# Reading a nanobody interface on UPF0225 protein BJP39_16495

The starting design is a 112-residue nanobody that sits with its three CDR loops against UPF0225 protein BJP39_16495, of which the sequence here may be a single domain.

Target: MRADGPCPCGLPTAYAACCGRFHAGTEAAPTPELLMRSRYSAFVVRDEPYLLRTWAAATRPDGVDFDPELHWTGLEILAASDGTLFHTTGTVMFTAHYTRAGTPGALREHSRFEKTDGRWVYVDGSFD

Starting nanobody: EVQLVESGGGLVQAGGSLRLSCVASGITVRFSFLAWYRQPPGNERDWVATIWAKIVTYADSVKGRFTVSRDNAKNTLYLQMNSLEPEDTATYYCWDKFNNIWGQGTLVTVSS

Co-folded model of the target and the binder:
């Protein structure tokens, strides 16, 4: 991933100044939406360590299986809960677009997040 | 070409356990988006659990009692069902979202 290229999450900022700052570990995502965007970008760049450290301990797998035939082509945030200082749980609903073995498709997830030790982490999600 | 074959269903008393298997061919279970559904007698199919990219989710009615796992070497998806209740009686199906393929199902009957 080029540091000065567009961020995969769809925000109009270069990767290094967008999700790249979270992947580098210099900042933590401050809201459920930004965490979700950063995790989507981590799937695009196949950053397993970032995915695991932003996963709630109770639901964290021992590793991530990146399908070599699956290519992410876009992210659309449909709804997100507010991530104010007072909230400790949050949700994001999104559609992730992909091609798999050359065939386009999409999946929709309703994702749950929680704040642990001042940092948002992914808990689980349901798919349509 | 793509096939899913469920097995392991049967008659079990309430409180008992069963493990269902879904053997896949024509796809690689490790990378697949797979789900368990069940169809109670006279009802529509209900979602039970999903596994994709190490993300596993469960319907509220089965959380804590059912566990999804897979054996990549055997290309098989499992559903471990514990603390079974009569309400769990259904034909259980596995489903592959990417190819939209269903298995033929395996019947689970839980007697009181």
């Amino acid at each position: 991933m080029r540091a000065d290229g567009p961020c995969p999450c769809g925000l109009p900022t270069a990767y290094a100044a967008c999700c790249g700052r979270f992947h580098a570990g210099t900042e933590a995502a401050p809201t459920p939406e930004l965490l979700m965007r950063s995790r989507y970008s981590a799937f695009v760049v196949r950053d397993e360590p970032y995915l695991l450290r932003t996963w709630a301990a109770a639901t964290r797998p021992d590793g991530v299986d990146f399908d070599p035939e699956l290519h992410w082509t876009g992210l659309e945030i449909l709804a997100a809960s507010d991530g104010t200082l007072f909230h400790t749980t949050g949700t994001v609903m999104f559609t992730a677009h992909y091609t798999r073995a050359g065939t386009p498709g999409a999946l929709r997830e309703h994702s749950r997040f929680e704040k642990t030790d001042g940092r948002w982490v992914y808990v689980d999600g349901s798919f349509d | 070409e793509v096939q899913l074959v469920e097995s392991g269903g049967g008659l079990v008393q309430a409180g008992g356990s069963l493990r269902l298997s879904c053997v896949a061919s024509g796809i690689t279970v490790r990378f697949s988006f797979l789900a368990w559904y069940r169809q109670p007698p006279g009802n529509e199919r209900d979602w039970v659990a999903t596994i994709w990219a190490k993300i596993v989710t469960y319907a509220d009615s089965v959380k804590g009692r059912f566990t999804v796992s897979r054996d990549n070497a055997k290309n098989t998806l499992y559903l471990q069902m514990n603390s079974l209740e009569p309400e769990d009686t259904a034909t259980y199906y596995c489903w592959d979202k990417f190819n939209n393929i269903w298995g033929q199902g395996t019947l689970v009957t839980v007697s009181s």

All structures and outcomes come from computation, with none tested by experiment. Residues are numbered sequentially along each chain, without an antibody numbering scheme.

In CDR1, the binder's F31 lies along the target loop from D65 to P68, and its F33 touches target F127. Binder R30 and framework R70 form salt bridges with target D65. In CDR2, W52 meets target W72, L107 and F127, K54 reaches the target loop around P61, I55 rests on target W55, Y122 and F127, and T57 hydrogen-bonds to the backbone of target G125. In CDR3, K97 lies against target L107, and F98 against target Y98 and R100.

Each design makes one substitution in the binder and is compared with the reference, the best design so far.

## F98I

Would you expect the F98I design to keep, gain or lose binding?

It is likely to lose a great deal. Binder F98 lies against Y98 and R100 in the target's strands, whereas the isoleucine design has no reliable modelled pose. A flat ring suits tyrosine and arginine neighbours, and a branched aliphatic group probably cannot replace it.

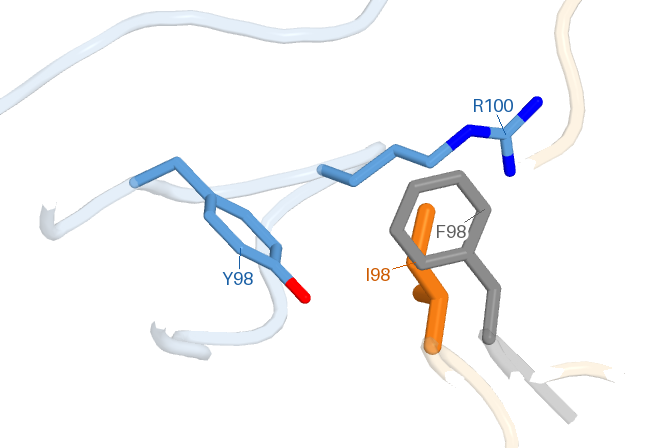
F98I beside target Y98 and R100, with the old side chain gray, the new one orange and target residues blue. Dashes in these pictures mark polar contacts in a single prediction; the text counts only contacts that most of the models share.

## R30K

Up, down or flat: predicted binding after R30K?

Flat. Lysine still touches target D65 but lacks the arginine's salt bridge. That bridge may contribute little, perhaps because binder R70 also pairs with D65 in the reference. R30 stays.

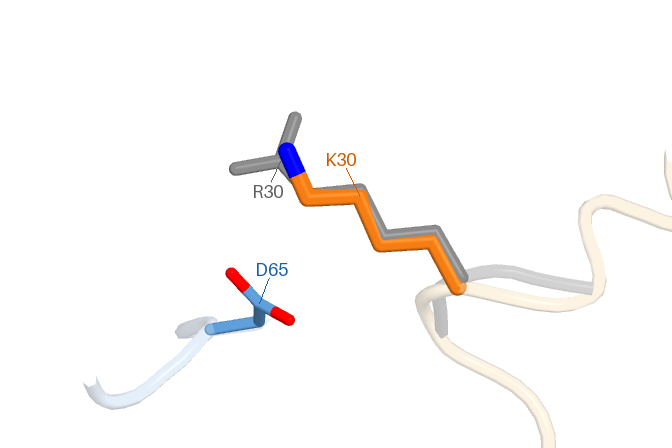
R30K beside target D65.

## F33V

Is the F33V design predicted to be the better binder?

No, it is predicted to be far worse. Binder F33 meets the ring of target F127, and with valine the complex cannot be modelled confidently. Valine is hydrophobic too, but probably too short to fill the space.

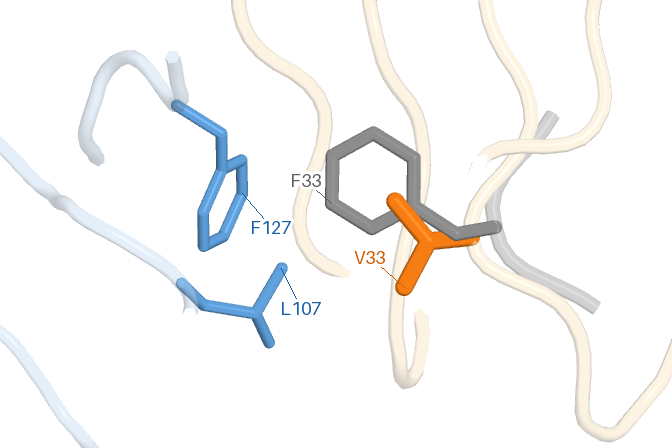
F33V beside target L107 and F127.

## A53H

How would you characterise the impact of A53H on the bound state?

The modelled bound state is destabilised. Binder A53, in CDR2, only grazes target W55 and D65, and histidine yields no dependable pose. Light contact need not mean spare room: the ring may crowd the target loop.

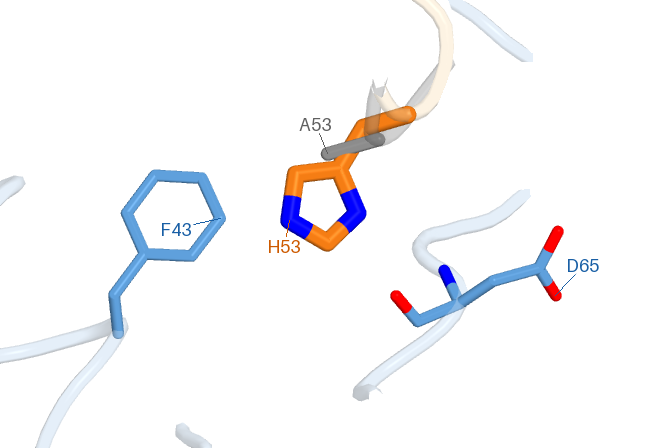
A53H beside target F43 and D65.

## A53R

Does A53R improve predicted binding?

No, it makes it worse. Arginine might seem a good partner for the nearby target D65, yet the design finds no convincing placement. As with histidine, the likely problem is bulk where alanine has only a methyl group.

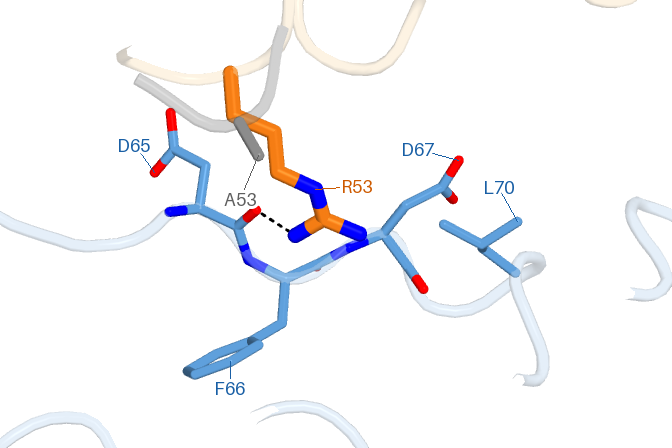
A53R beside target D65, F66, D67 and L70.

## F31T

Is the F31T design expected to keep, gain or lose binding?

It is expected to lose binding. Binder F31 spreads across target D65, F66, D67 and P68, while the threonine design has no well-defined pose. A small polar side chain presumably covers too little of this loop.

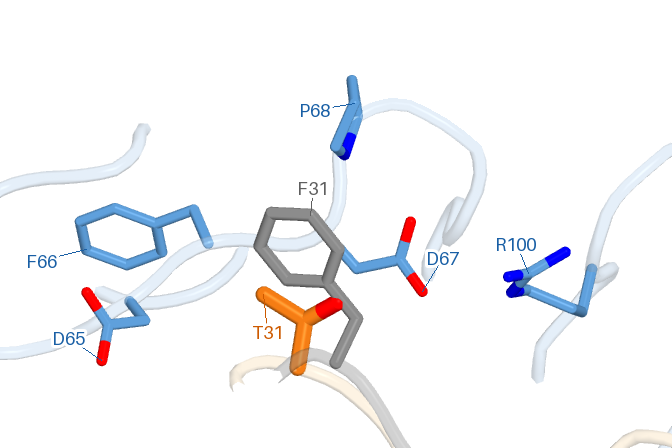
F31T beside target D65 to P68 and R100.

## F33G

After F33G, does predicted binding go up, go down or stay flat?

Down, a long way. Glycine removes the side chain that meets target F127, and the pose becomes uncertain. Together with the valine result, this suggests that the position needs a large hydrophobic group.

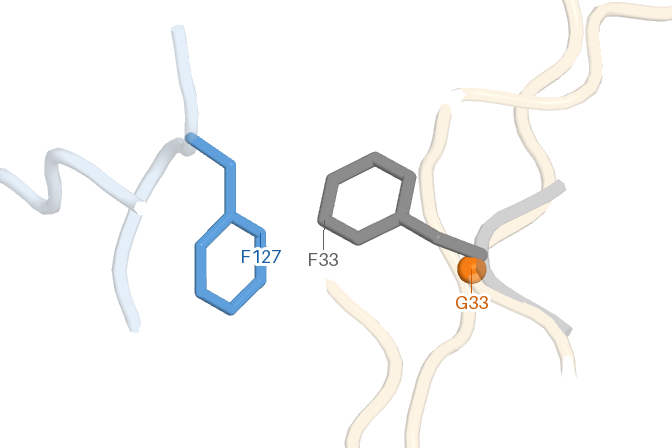
F33G beside target F127.

## K97T

Does K97T give the better predicted binder?

No, a much worse one. Binder K97 lies against target L107, and the threonine design cannot be placed with confidence. Lysine's long hydrocarbon stem can pack against leucine, so lost reach is a plausible cause, although the charge is removed too.

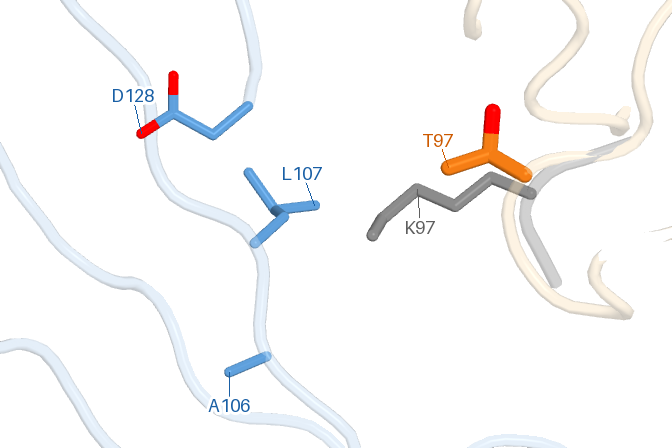
K97T, laid onto the reference pose, beside target A106, L107 and D128.

## F98V

What does F98V do to the modelled bound state?

It greatly destabilises it. The ring that covers target Y98 and R100 is gone, and no trustworthy pose emerges. Valine is branched like isoleucine and smaller still, so it probably has the same shortcoming.

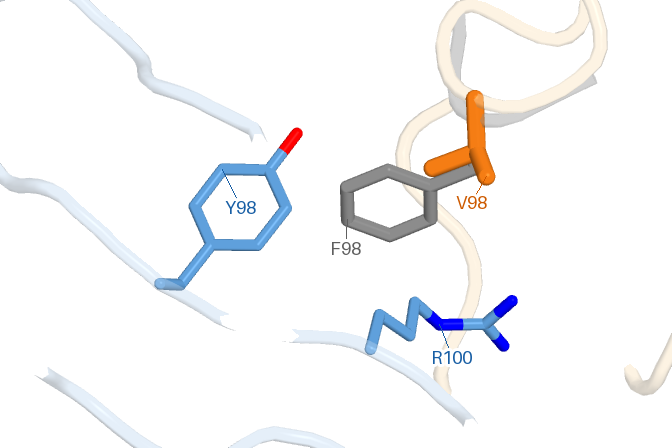
F98V, laid onto the reference pose, beside target Y98 and R100.

## T57S

Is T57S expected to improve binding?

Yes. Serine keeps the hydrogen bond to the backbone of target G125, while its packing shifts from G125 to S126. Dropping threonine's methyl group may let CDR2 settle more comfortably against this strand. The T57S design becomes the reference.

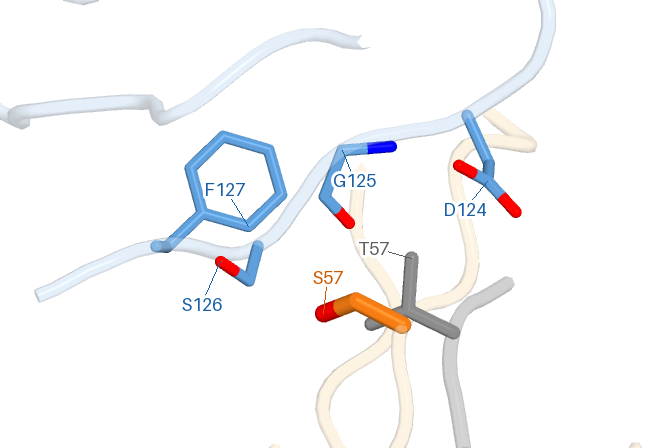
T57S beside target D124, G125, S126 and F127.

## F98I with S57 in place

On the new reference, is F98I likely to keep, gain or lose binding?

It is likely to lose heavily again. Binder F98 still rests on target Y98 and R100, and isoleucine again leaves the pose unresolved. The change in CDR2 does not appear to lessen the need for a ring in CDR3.

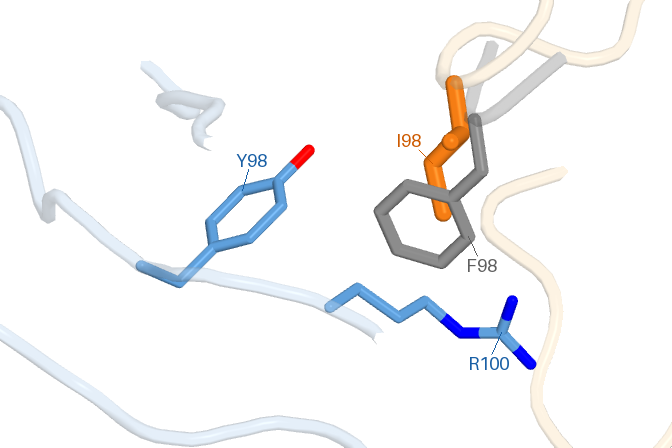
F98I beside target Y98 and R100.

## A53W

Up, down or flat: what is predicted for A53W?

Sharply down. In this reference, binder A53 brushes target F43 and W55. Tryptophan could in principle pack with those aromatics, but it gives no credible pose. All three larger residues tried here fare worse than alanine, which points to a tight space.

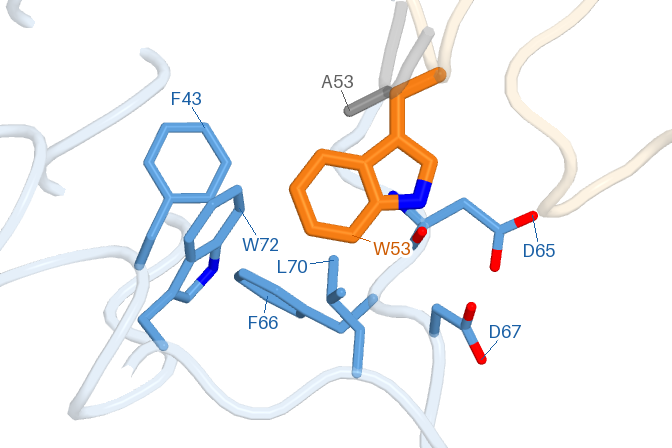
A53W beside target F43, D65, F66, D67, L70 and W72.

## K54G

Is the K54G design predicted to bind better than the reference?

Yes, it is predicted to be better. In the reference, binder K54 touches target P61, hydrogen-bonds to the backbone of G63 and forms a salt bridge with D65. Glycine only skims these residues.

The surrounding interface also shifts. Binder A53 gains a backbone-to-backbone hydrogen bond with target D65, and binder W47 and W52 pick up target S126 and F43, respectively. Binder W52 and I55 lose target F127, and I55 also loses target Y122. A small, flexible glycine may let CDR2 seat itself in a way that outweighs the lysine's contacts. K54G joins T57S in the reference.

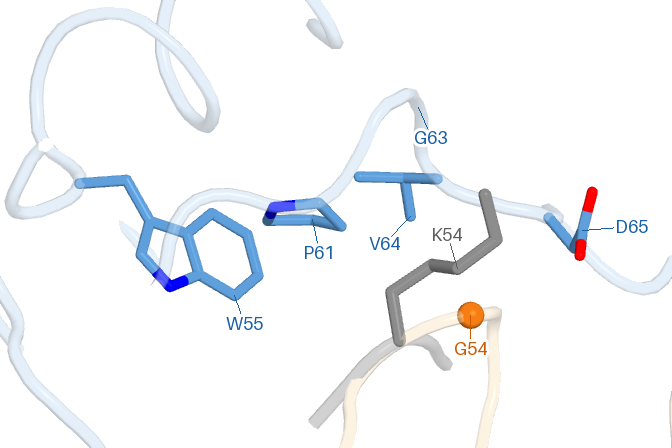
K54G beside target W55, P61, G63, V64 and D65.

## F98W

How does F98W affect the computed bound state?

Its stability is essentially unaltered. Binder F98 now touches target L70 as well as Y98 and R100, and tryptophan keeps these contacts. Binder W52 also gains contact with target L70, with no clear benefit. The site seems to accept a larger aromatic ring without rewarding it, so F98 stays.

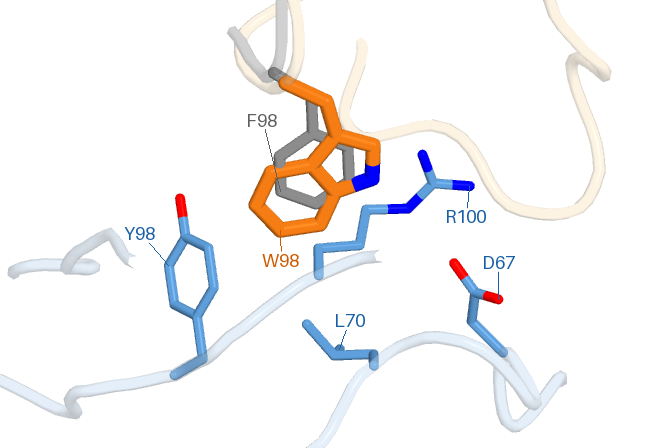
F98W beside target D67, L70, Y98 and R100.

## F98L

Does F98L improve binding in the model?

No, it makes it much worse. Leucine still touches target Y98 and R100 but loses target L70. Since tryptophan is tolerated and isoleucine, valine and leucine are not, a broad aromatic face appears to matter more than hydrophobicity alone.

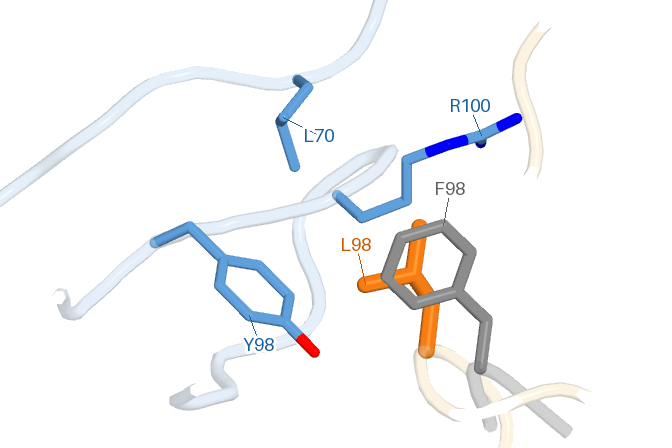
F98L beside target L70, Y98 and R100.

## V56P

Should we expect the V56P design to keep, gain or lose binding?

It is likely to gain. Neither valine nor proline at this CDR2 position makes lasting contact with the target, and the one change elsewhere is that binder F31 loses contact with target D65. The contacts do not explain the gain, though proline may stiffen the loop in a useful shape. The reference now carries K54G+V56P+T57S.

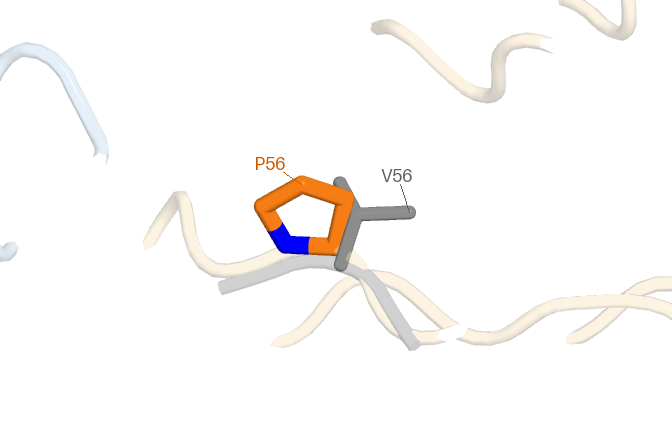
V56P, with no target residue close enough to be drawn.

## G54D

Is predicted binding up, down or flat after G54D?

Far down. Binder G54 lies lightly against target P61, G63 and D65, and aspartate leaves no reliable pose. It would bring a negative charge near D65 and reduce backbone freedom, either of which could be responsible. G54 stays.

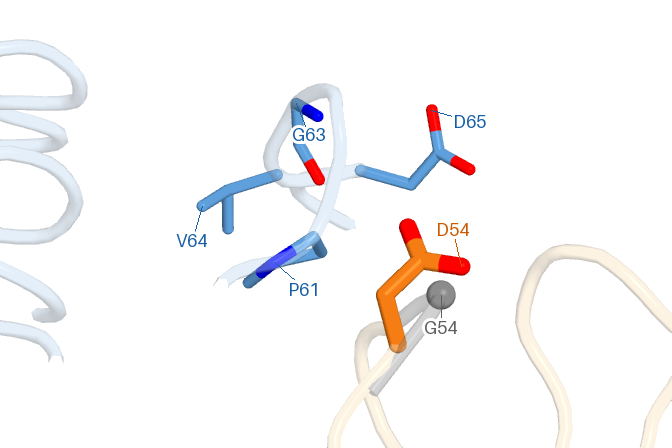
G54D beside target P61, G63, V64 and D65.

## F31Y

Is the F31Y design the better predicted binder?

No, it is predicted to be comparable. Tyrosine keeps the packing on target F66, D67 and P68, although the backbone hydrogen bond that binder F31 makes to target R100 in this reference is absent. Set beside threonine, this suggests that the ring matters and an added hydroxyl offers no net gain. F31 stays.

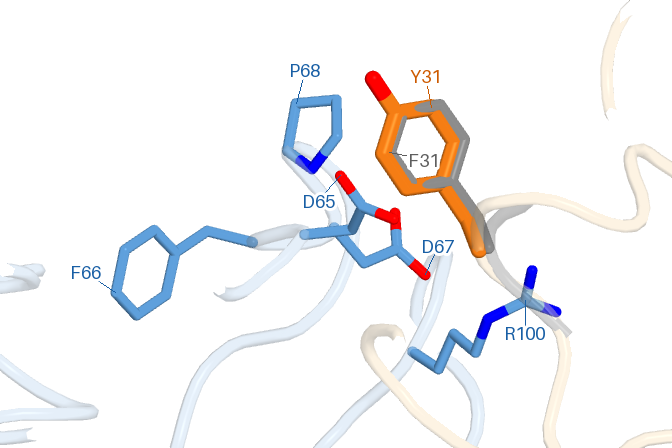
F31Y beside target D65 to P68 and R100.

## F98Q

How would you describe the effect of F98Q on the modelled complex?

It is strongly destabilised. Phenylalanine sits firmly on target Y98 and R100, whereas glutamine hardly reaches them. A flexible polar side chain seems no better a stand-in for the ring than the aliphatic ones, and the reference is unchanged.

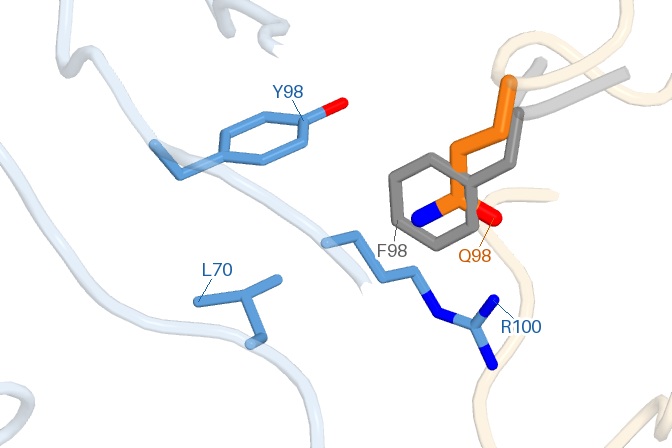
F98Q beside target L70, Y98 and R100.

## The best design

The best design is K54G+V56P+T57S, with every retained substitution in CDR2. It is predicted to bind far better than the starting nanobody, although confidence in its modelled interface is only moderate.

Final nanobody: EVQLVESGGGLVQAGGSLRLSCVASGITVRFSFLAWYRQPPGNERDWVATIWAGIPSYADSVKGRFTVSRDNAKNTLYLQMNSLEPEDTATYYCWDKFNNIWGQGTLVTVSS

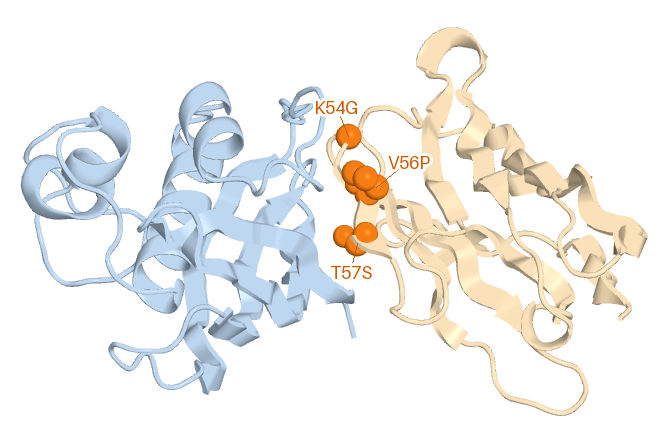
The whole final complex, with the target pale blue, the binder pale orange and the side chains that differ from the start as orange spheres.

## What this target wants from a binder

The predictions favor aromatic rings at three binder positions. Position 98 covers target Y98 and R100 and accepts phenylalanine or tryptophan. Position 31 lies along target F66, D67 and P68 and accepts phenylalanine or tyrosine. Position 33 does best as phenylalanine, against target L107 and F127. They also favor the long K97, which in the final model packs on target L107 and hydrogen-bonds to the backbone of target A106.

In CDR2, they favor compact residues: alanine at 53, whose backbone bonds to that of target D65, glycine at 54, proline at 56 and serine at 57. Binder W52 and I55 provide hydrophobic contact around target F43, W55 and W72, though neither is varied here. Binder R30 and R70 pair with target D65, and lysine serves about as well at position 30.

The predictions weigh against aliphatic residues or glutamine at 98, small residues at 31 and 33, threonine at 97, bulk at 53 and aspartate at 54. Overall, they favor keeping the aromatic anchors and adjusting the shape of CDR2, even at the cost of a salt bridge.